The target is bacterial IMP dehydrogenase.

Target sequence: MRIAEILRNKGSGVCTVPPETPICELLGDFARYNIGAMVVVENDAVVGIITERDVVRSLNHRGPSILADTARNLMTTEVATCLPSDTVHSLAETMTDRRVRHLPVVEDGRLVGIVSIGDIVKSRLDELQDERDQLASYIHRG

Starting minibinder sequence: GVLERPEVVFEESGTRVIFVELEEEGYSRMLIIIKGKGSSSAFVILVRDPIDDPDDIEIRRYFFDTTDVEEIIEWAESQ

Structure prediction before any mutation:
Amino acid sequence: MRIAEILRNKGSGVCTVPPETPICELLGDFARYNIGAMVVVENDAVVGIITERDVVRSLNHRGPSILADTARNLMTTEVATCLPSDTVHSLAETMTDRRVRHLPVVEDGRLVGIVSIGDIVKSRLDELQDERDQLASYIHRG
Amino acid sequence: GVLERPEVVFEESGTRVIFVELEEEGYSRMLIIIKGKGSSSAFVILVRDPIDDPDDIEIRRYFFDTTDVEEIIEWAESQ
Repeated sequence: MRIAEILRNKGSGVCTVPPETPICELLGDFARYNIGAMVVVENDAVVGIITERDVVRSLNHRGPSILADTARNLMTTEVATCLPSDTVHSLAETMTDRRVRHLPVVEDGRLVGIVSIGDIVKSRLDELQDERDQLASYIHRG
Repeated sequence: GVLERPEVVFEESGTRVIFVELEEEGYSRMLIIIKGKGSSSAFVILVRDPIDDPDDIEIRRYFFDTTDVEEIIEWAESQ
């Protein structure tokens, strides 16, 4: 299965924010839109990624002073990305190796989506269920 | 830090964030209440961060038709 198929099923929409977005607004956006990550874009280029998990960990370790900071202050700037043509398997390995739960999908220098570890897990479970249903149907027929 | 205090309030651009440390043995628990300006409702993030397994942090999101902080805290403590 390719990442393009996941994007087709979940939708290719991705939440982006400018680097100067206050952290308190990001917390609202994570909760309001029920999302775990936003891509930081400056001048139409991906410059970072910021996740709810990273913000929550920073609150836990550094305290509430970070609420006055911006996305630029907390974002990960060395952003691992993937292609729509990448396989689910290779992406799962990348997420594990880099210890990330979200990867922006970039094609020809353009942000076209985002994939989470949850998206991959759901896609794999759907595949296994389809394969199981196919086997069950075969057994019942004969 | 803020997680060691029962309640911290931060307000910027009409968004209010209330940060409450919750008691649970073996966990660092946080309740984050987010309300917009003039809103009668709140978004709530409940965090359970196991002290012994930091990769197993649990984050759950909820929507409340109230901005009564004490009511939300009481609900969170029952979770």

Every structure and outcome here is a computed prediction, untested by experiment.

What happens if the binder takes L3M and I57V, when L3 has no steady target contact and I57 rests against target R53, hydrogen-bonding to it through the backbone? The variant ranks worse than the start and cannot be placed reliably on the target. Trimming the side chain beside R53 may be the cost, though the mutations are not tested separately.

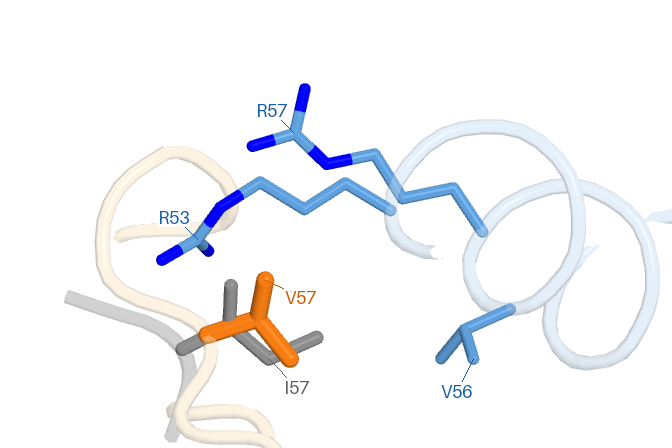
Binder I57V beside target R53, V56 and R57, with the old side chain gray, the new one orange and target residues blue. Each close-up shows one of several predicted models, with close polar atoms joined by dashes; the discussion ignores those that don't recur across predictions.

Binder F10 lies against target C24, L67 and A68, and binder D55 makes a backbone hydrogen bond to target R53, so what do F10W and D55A do? Together they are expected to hurt. No dependable pose emerges; tryptophan may be too bulky for this patch, or alanine may alter the loop.

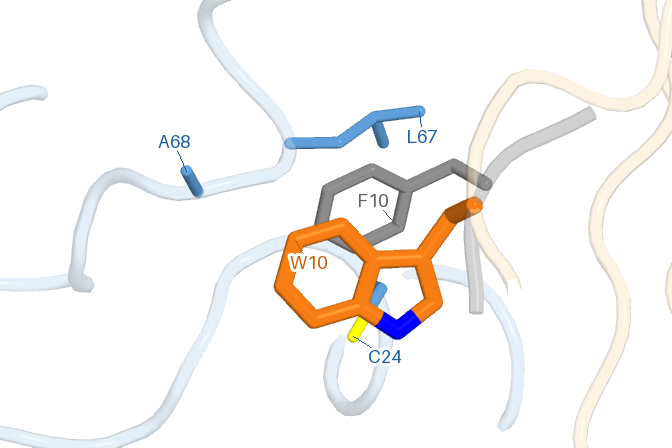
Binder F10W with target C24, L67 and A68.

How about E12N with I57K, changing residues that touch target C24 and R53, respectively? Computed binding goes down, and the binder's placement becomes uncertain. A plausible contributor is repulsion between the new lysine and the target's R53 and R57.

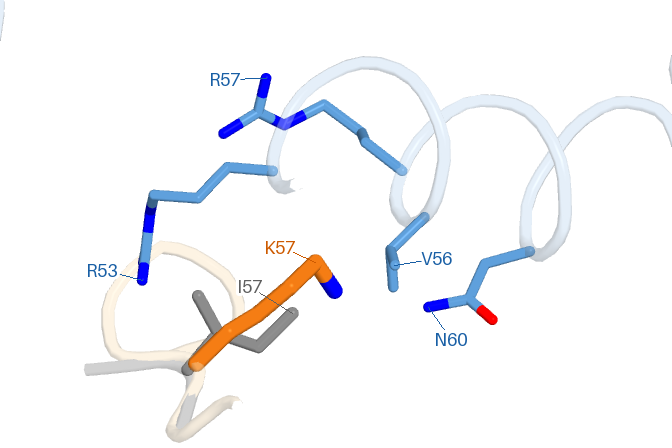
Binder I57K near target R53, V56, R57 and N60.

What if V2E, at a loop position with no steady target contact, accompanies E12S, which shortens the glutamate lying against target C24? The pair is predicted to boost binding and becomes the best design so far, so both mutations carry forward. S12 only grazes target P22, C24 and E25, but binder S13 gains a hydrogen bond to E25. Removing a negative charge near E25 probably helps, even though binder D55 loses its bond to target R53 and binder R61 its packing against target N34.

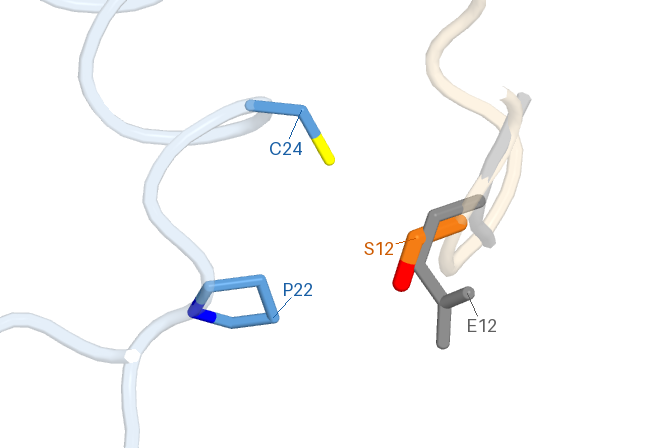
Binder E12S beside target P22 and C24.

Binder F10 now covers target L67 and A68, while binder G36 touches nothing steadily; how do F10D and G36Y fare? The variant ranks far worse, with no trustworthy pose. Putting a charge against a hydrophobic patch is a likely penalty, although the tyrosine's share cannot be separated out.

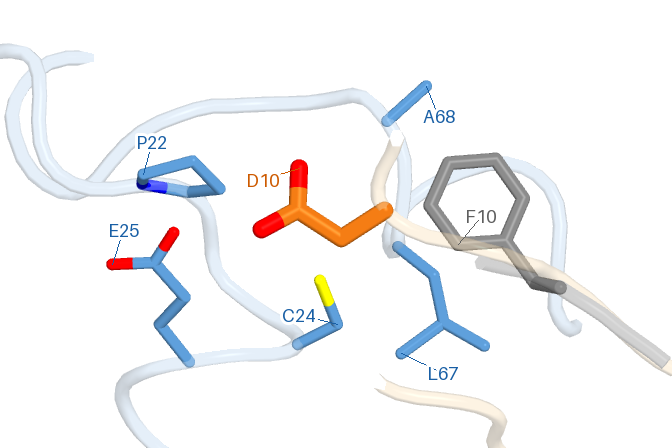
Binder F10D, overlaid on the earlier design's pose, with target P22, C24, E25, L67 and A68.

What does F43W do, enlarging the ring that sits on target A31 and R32? Predicted binding is about unchanged, and the mutation is not kept. Tryptophan meets the same residues, so its extra surface apparently finds little more to cover.

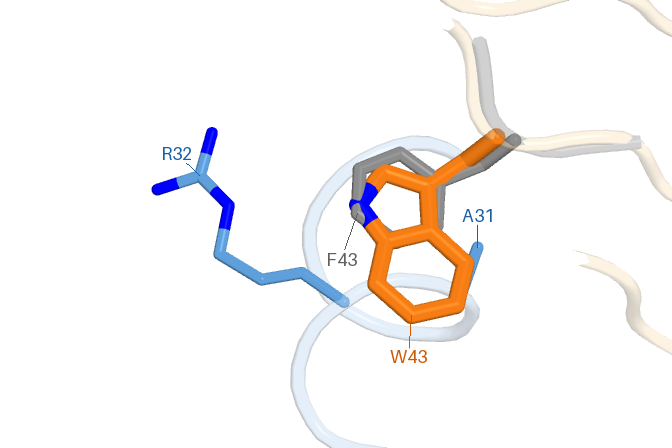
Binder F43W against target A31 and R32.

And if the binder's valines grow through V8I, which faces target P64, and V17W, which faces target C24 and L67? The predicted effect is strongly negative. Without a reliable pose the cause is uncertain, but tryptophan is much the larger change and may not fit the space that V17 fills.

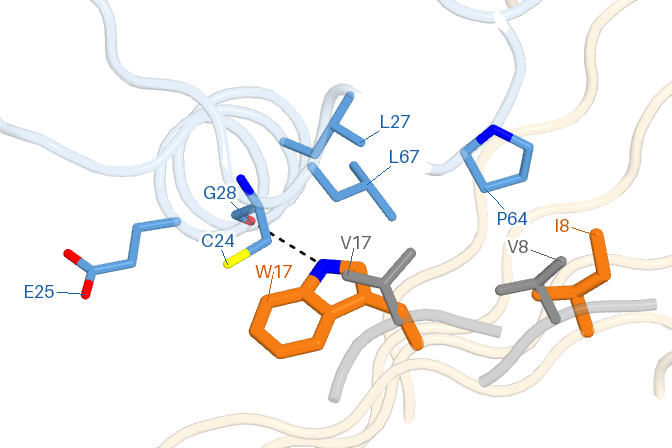
Binder V17W and V8I with target C24, E25, L27, G28, P64 and L67.

What follows from F10V with R61Q, given that F10 contacts target L67 and A68, while R61 forms a salt bridge with target E52 and hydrogen bonds with target N34 and the I35 backbone? This pair is predicted to diminish binding, and no clear pose results. Glutamine is shorter than arginine and uncharged, so it probably cannot maintain that network; the valine may also contribute.

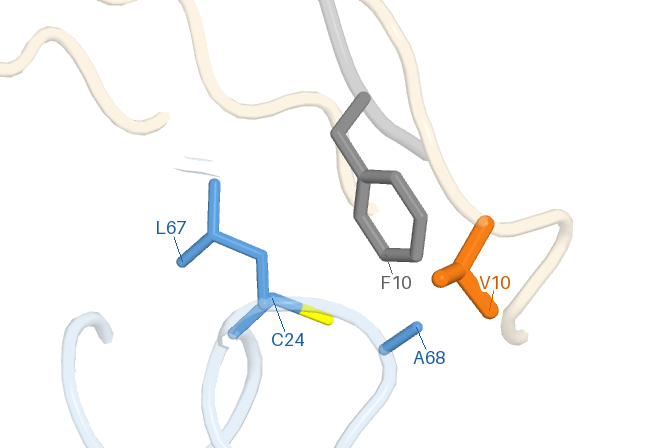
Binder F10V, superimposed on the earlier design's pose, with target C24, L67 and A68.

How does R61M fare alone, at that same position facing target N34, I35 and E52? Computed binding goes down sharply, leaving no dependable placement. Here the loss belongs to a single mutation. Methionine is long and flexible but lacks arginine's charge and hydrogen-bond donors, which suggests that these are what the site needs.

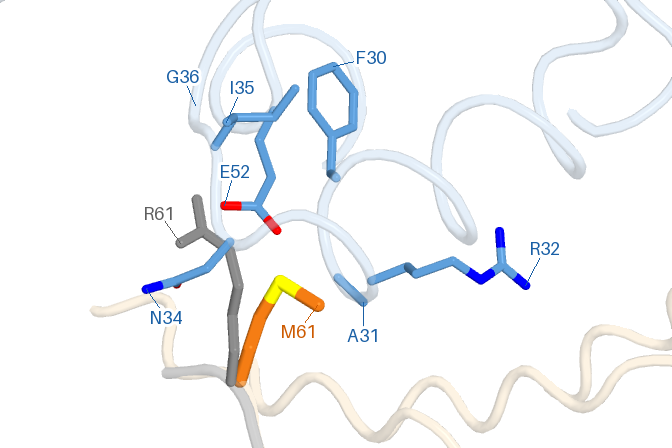
Binder R61M, overlaid on the earlier design's pose, among target F30, A31, R32, N34, I35, G36 and E52.

Suppose F10S removes the ring from target L67 and A68, while S28N replaces a serine hydrogen-bonded to target N60: what then? The variant ranks about level with the best design so far and is set aside. S10 still touches L67, and N28 merely brushes N60. New packing by binder I45, I59 and R61, on target A31, E52 and N34 respectively, may offset the losses.

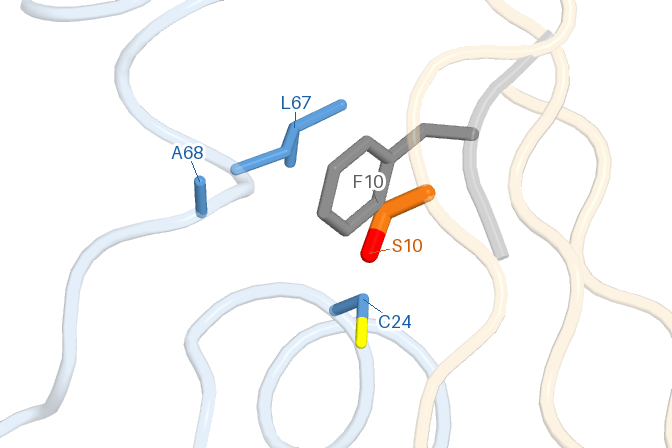
Binder F10S beside target C24, L67 and A68.

What about T15E and D55T, where T15 just skims target C24 and D55 skims target R53 and R57? They are expected to hurt, and the pose is unresolved. Such light contacts explain little, though the added glutamate might be repelled by target E25.

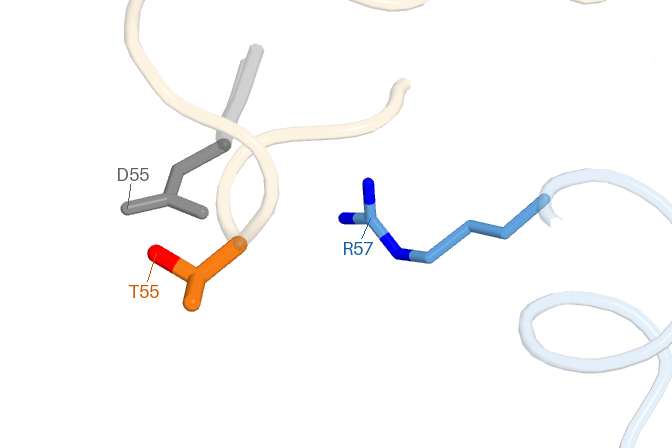
Binder D55T near target R57.

Binder I34 meets target L27, and binder I59 meets target R53 and V56, so what comes of I34V with I59V? Computed binding holds roughly steady, and the isoleucines stay. V34 still reaches L27, while V59 keeps V56 but loses R53. Both sites seem to tolerate a slightly smaller hydrophobic side chain.

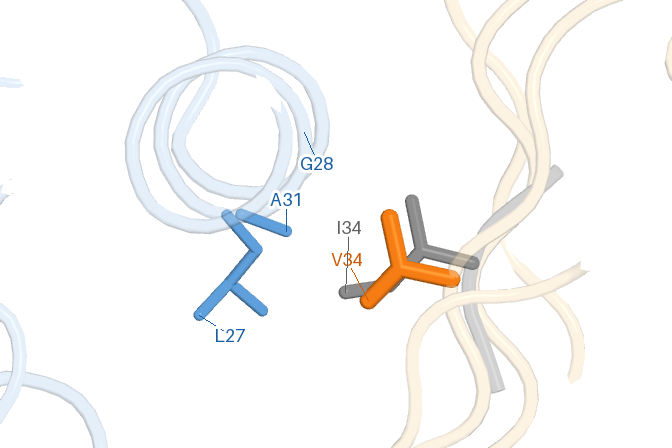
Binder I34V with target L27, G28 and A31.

Where does V8D rank, replacing the valine on target P64 with an acid? It ranks about the same and is not adopted. D8 has no steady target contact and binder F10 loses target A68, while binder S12 settles against target C24. The valine's contact therefore appears dispensable.

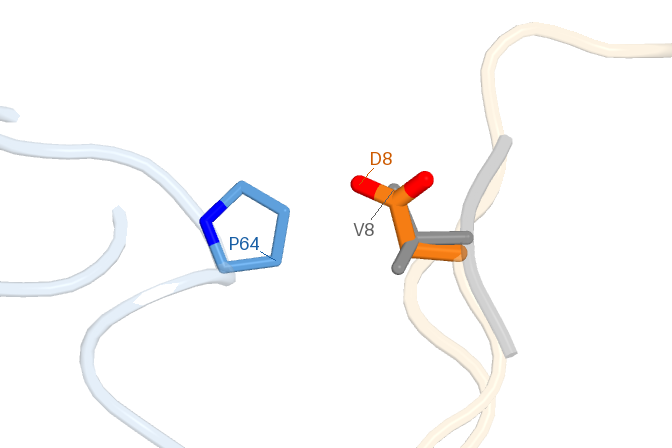
Binder V8D beside target P64.

What happens with F10M, at target L67 and A68, together with D55Y, at the fringe of target R53 and R57? The predicted effect is neutral, so neither carries forward. M10 lies against target C24, L67 and A68, and Y55 finds no lasting partner. A flexible hydrophobic chain can apparently stand in for the ring.

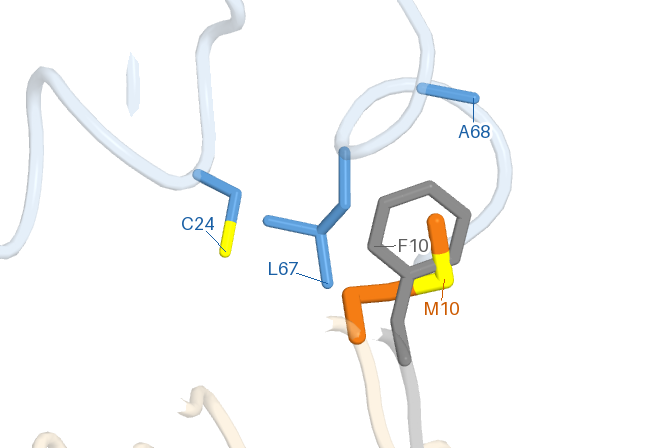
Binder F10M against target C24, L67 and A68.

What does G36F do on its own, at a binder glycine with no steady target contact? It is predicted to boost binding greatly, and this variant becomes the best design so far. F36 lies across target G28 and R32, while binder F43 gives up its contact with R32. Because G28 has no side chain, it probably leaves a hollow on the target helix that the ring can fill, flanked by the hydrocarbon stretch of R32.

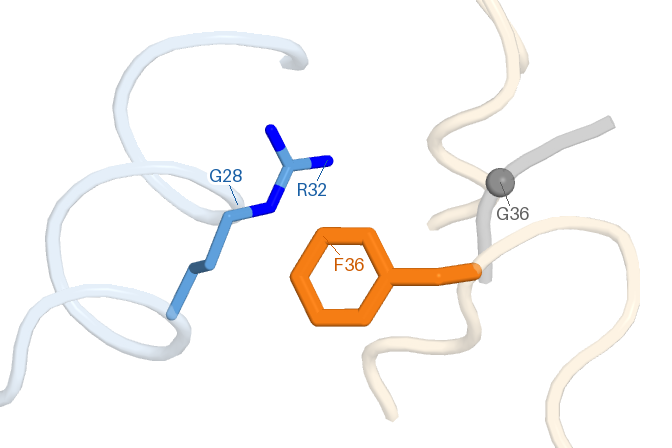
Binder G36F with target G28 and R32.

How do E11D and R61D fare, when E11 only grazes target C24 and R61 now bonds to the target's F30 backbone, N34 and E52? The variant ranks far worse and has no credible pose. Aspartate would both abandon the salt bridge and bring a like charge toward E52, an explanation consistent with the earlier replacements of R61.

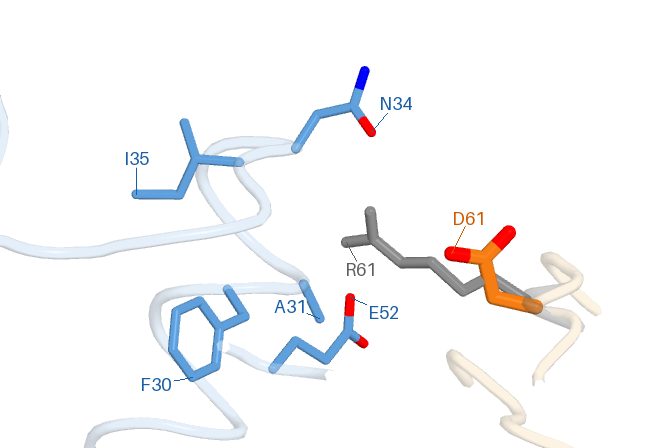
Binder R61D among target F30, A31, N34, I35 and E52.

What if I45Y puts a tyrosine where isoleucine touches target E52? Predicted binding scarcely moves, and I45 stays. Yet Y45 hydrogen-bonds to E52 and contacts both it and target V56. Binder V47 also gains packing against target N60, and binder D49 and R61 gain hydrogen bonds to target H61 and the A31 backbone, respectively. Added contacts evidently do not guarantee a better rank.

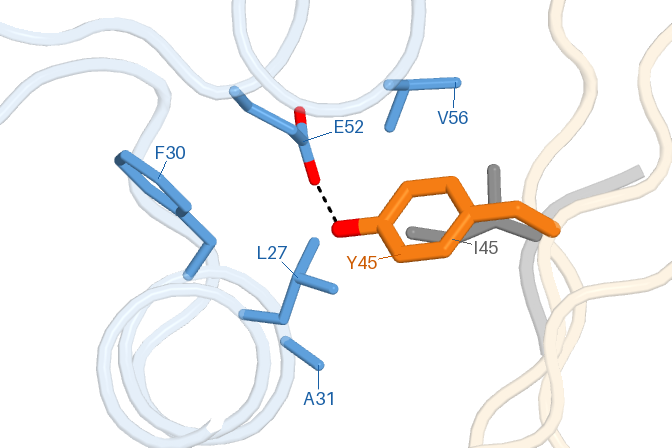
Binder I45Y with target L27, F30, A31, E52 and V56.

Binder S12 now touches target C24 and hydrogen-bonds to target E25, and binder I57 leans on target R57; what do S12E and I57E bring? They are expected to hurt badly, and the binder cannot be placed with confidence. Glutamate at 57 might seem suited to the nearby arginines, but any attraction is perhaps outweighed by lost hydrophobic packing or by the return of an acid beside E25.

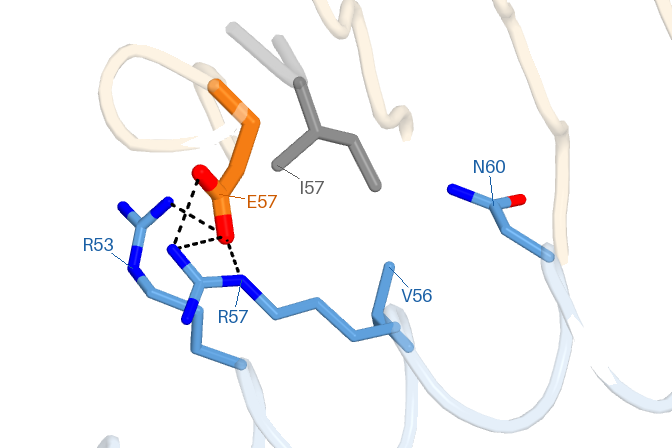
Binder I57E near target R53, V56, R57 and N60.

And F19Y with D49I, where F19 rests on target L59 and P64, and D49 both contacts and hydrogen-bonds to target N60? Computed binding goes up, and both mutations are kept. Y19 retains the same partners, and I49 lies against N60 without the hydrogen bond. Binder I59 gains contact with target E52, while binder S13 and I32 lose packing against target E25 and L59, respectively. Isoleucine may be easier to bury than aspartate, but the contacts do not settle which mutation helps.

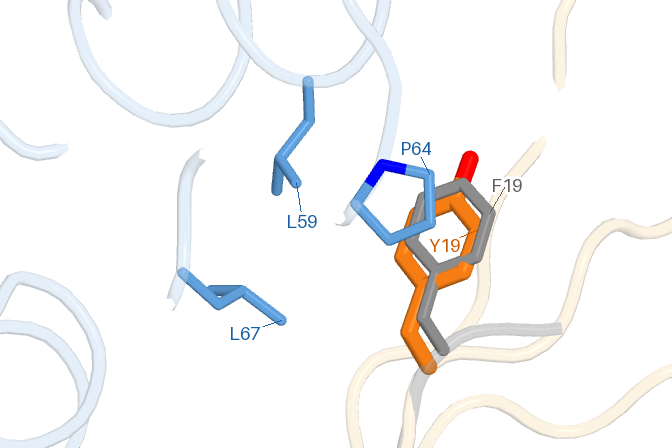
Binder F19Y beside target L59, P64 and L67.

That variant is the best overall. It carries V2E, E12S, F19Y, G36F and D49I, ranks far better than the start, and has a confidently predicted interface.

Final sequence: GELERPEVVFESSGTRVIYVELEEEGYSRMLIIIKFKGSSSAFVILVRIPIDDPDDIEIRRYFFDTTDVEEIIEWAESQ

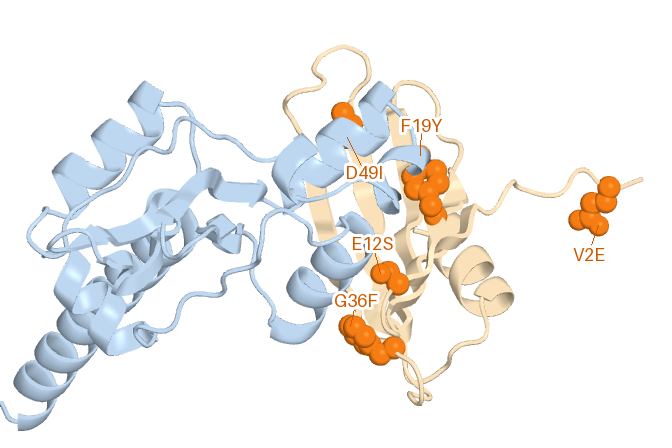
The whole final complex, with the target pale blue, the binder pale orange and the side chains that differ from the start as orange spheres.

So what does this target want from a binder? The predictions favor a largely hydrophobic sheet laid across its helices, with polar partners in specific places. The clearest preferences, each supported by a single mutation, are arginine at binder position 61, facing target E52, N34 and the I35 backbone, and phenylalanine at binder position 36, covering target G28 and R32. Near target E25, they favor small, neutral hydrogen-bonding residues such as binder S12 and S13.

Around these, the favored design sets binder F10 and V17 on the target's C24 and L67 patch, Y19 on target L59 and P64, I49 on target N60, and I57 and I59 along target R53, V56 and R57. There is some latitude: variants with methionine or serine at binder position 10, aspartate at 8, valine at 34 and 59, tryptophan at 43 or tyrosine at 45 rank about level with their parents.

The predictions argue most firmly against replacing binder R61. More tentatively, since these mutations come in pairs, they disfavor acids at binder positions 10, 12 and 15, tryptophan at 10 or 17, and a shorter or charged side chain at 57.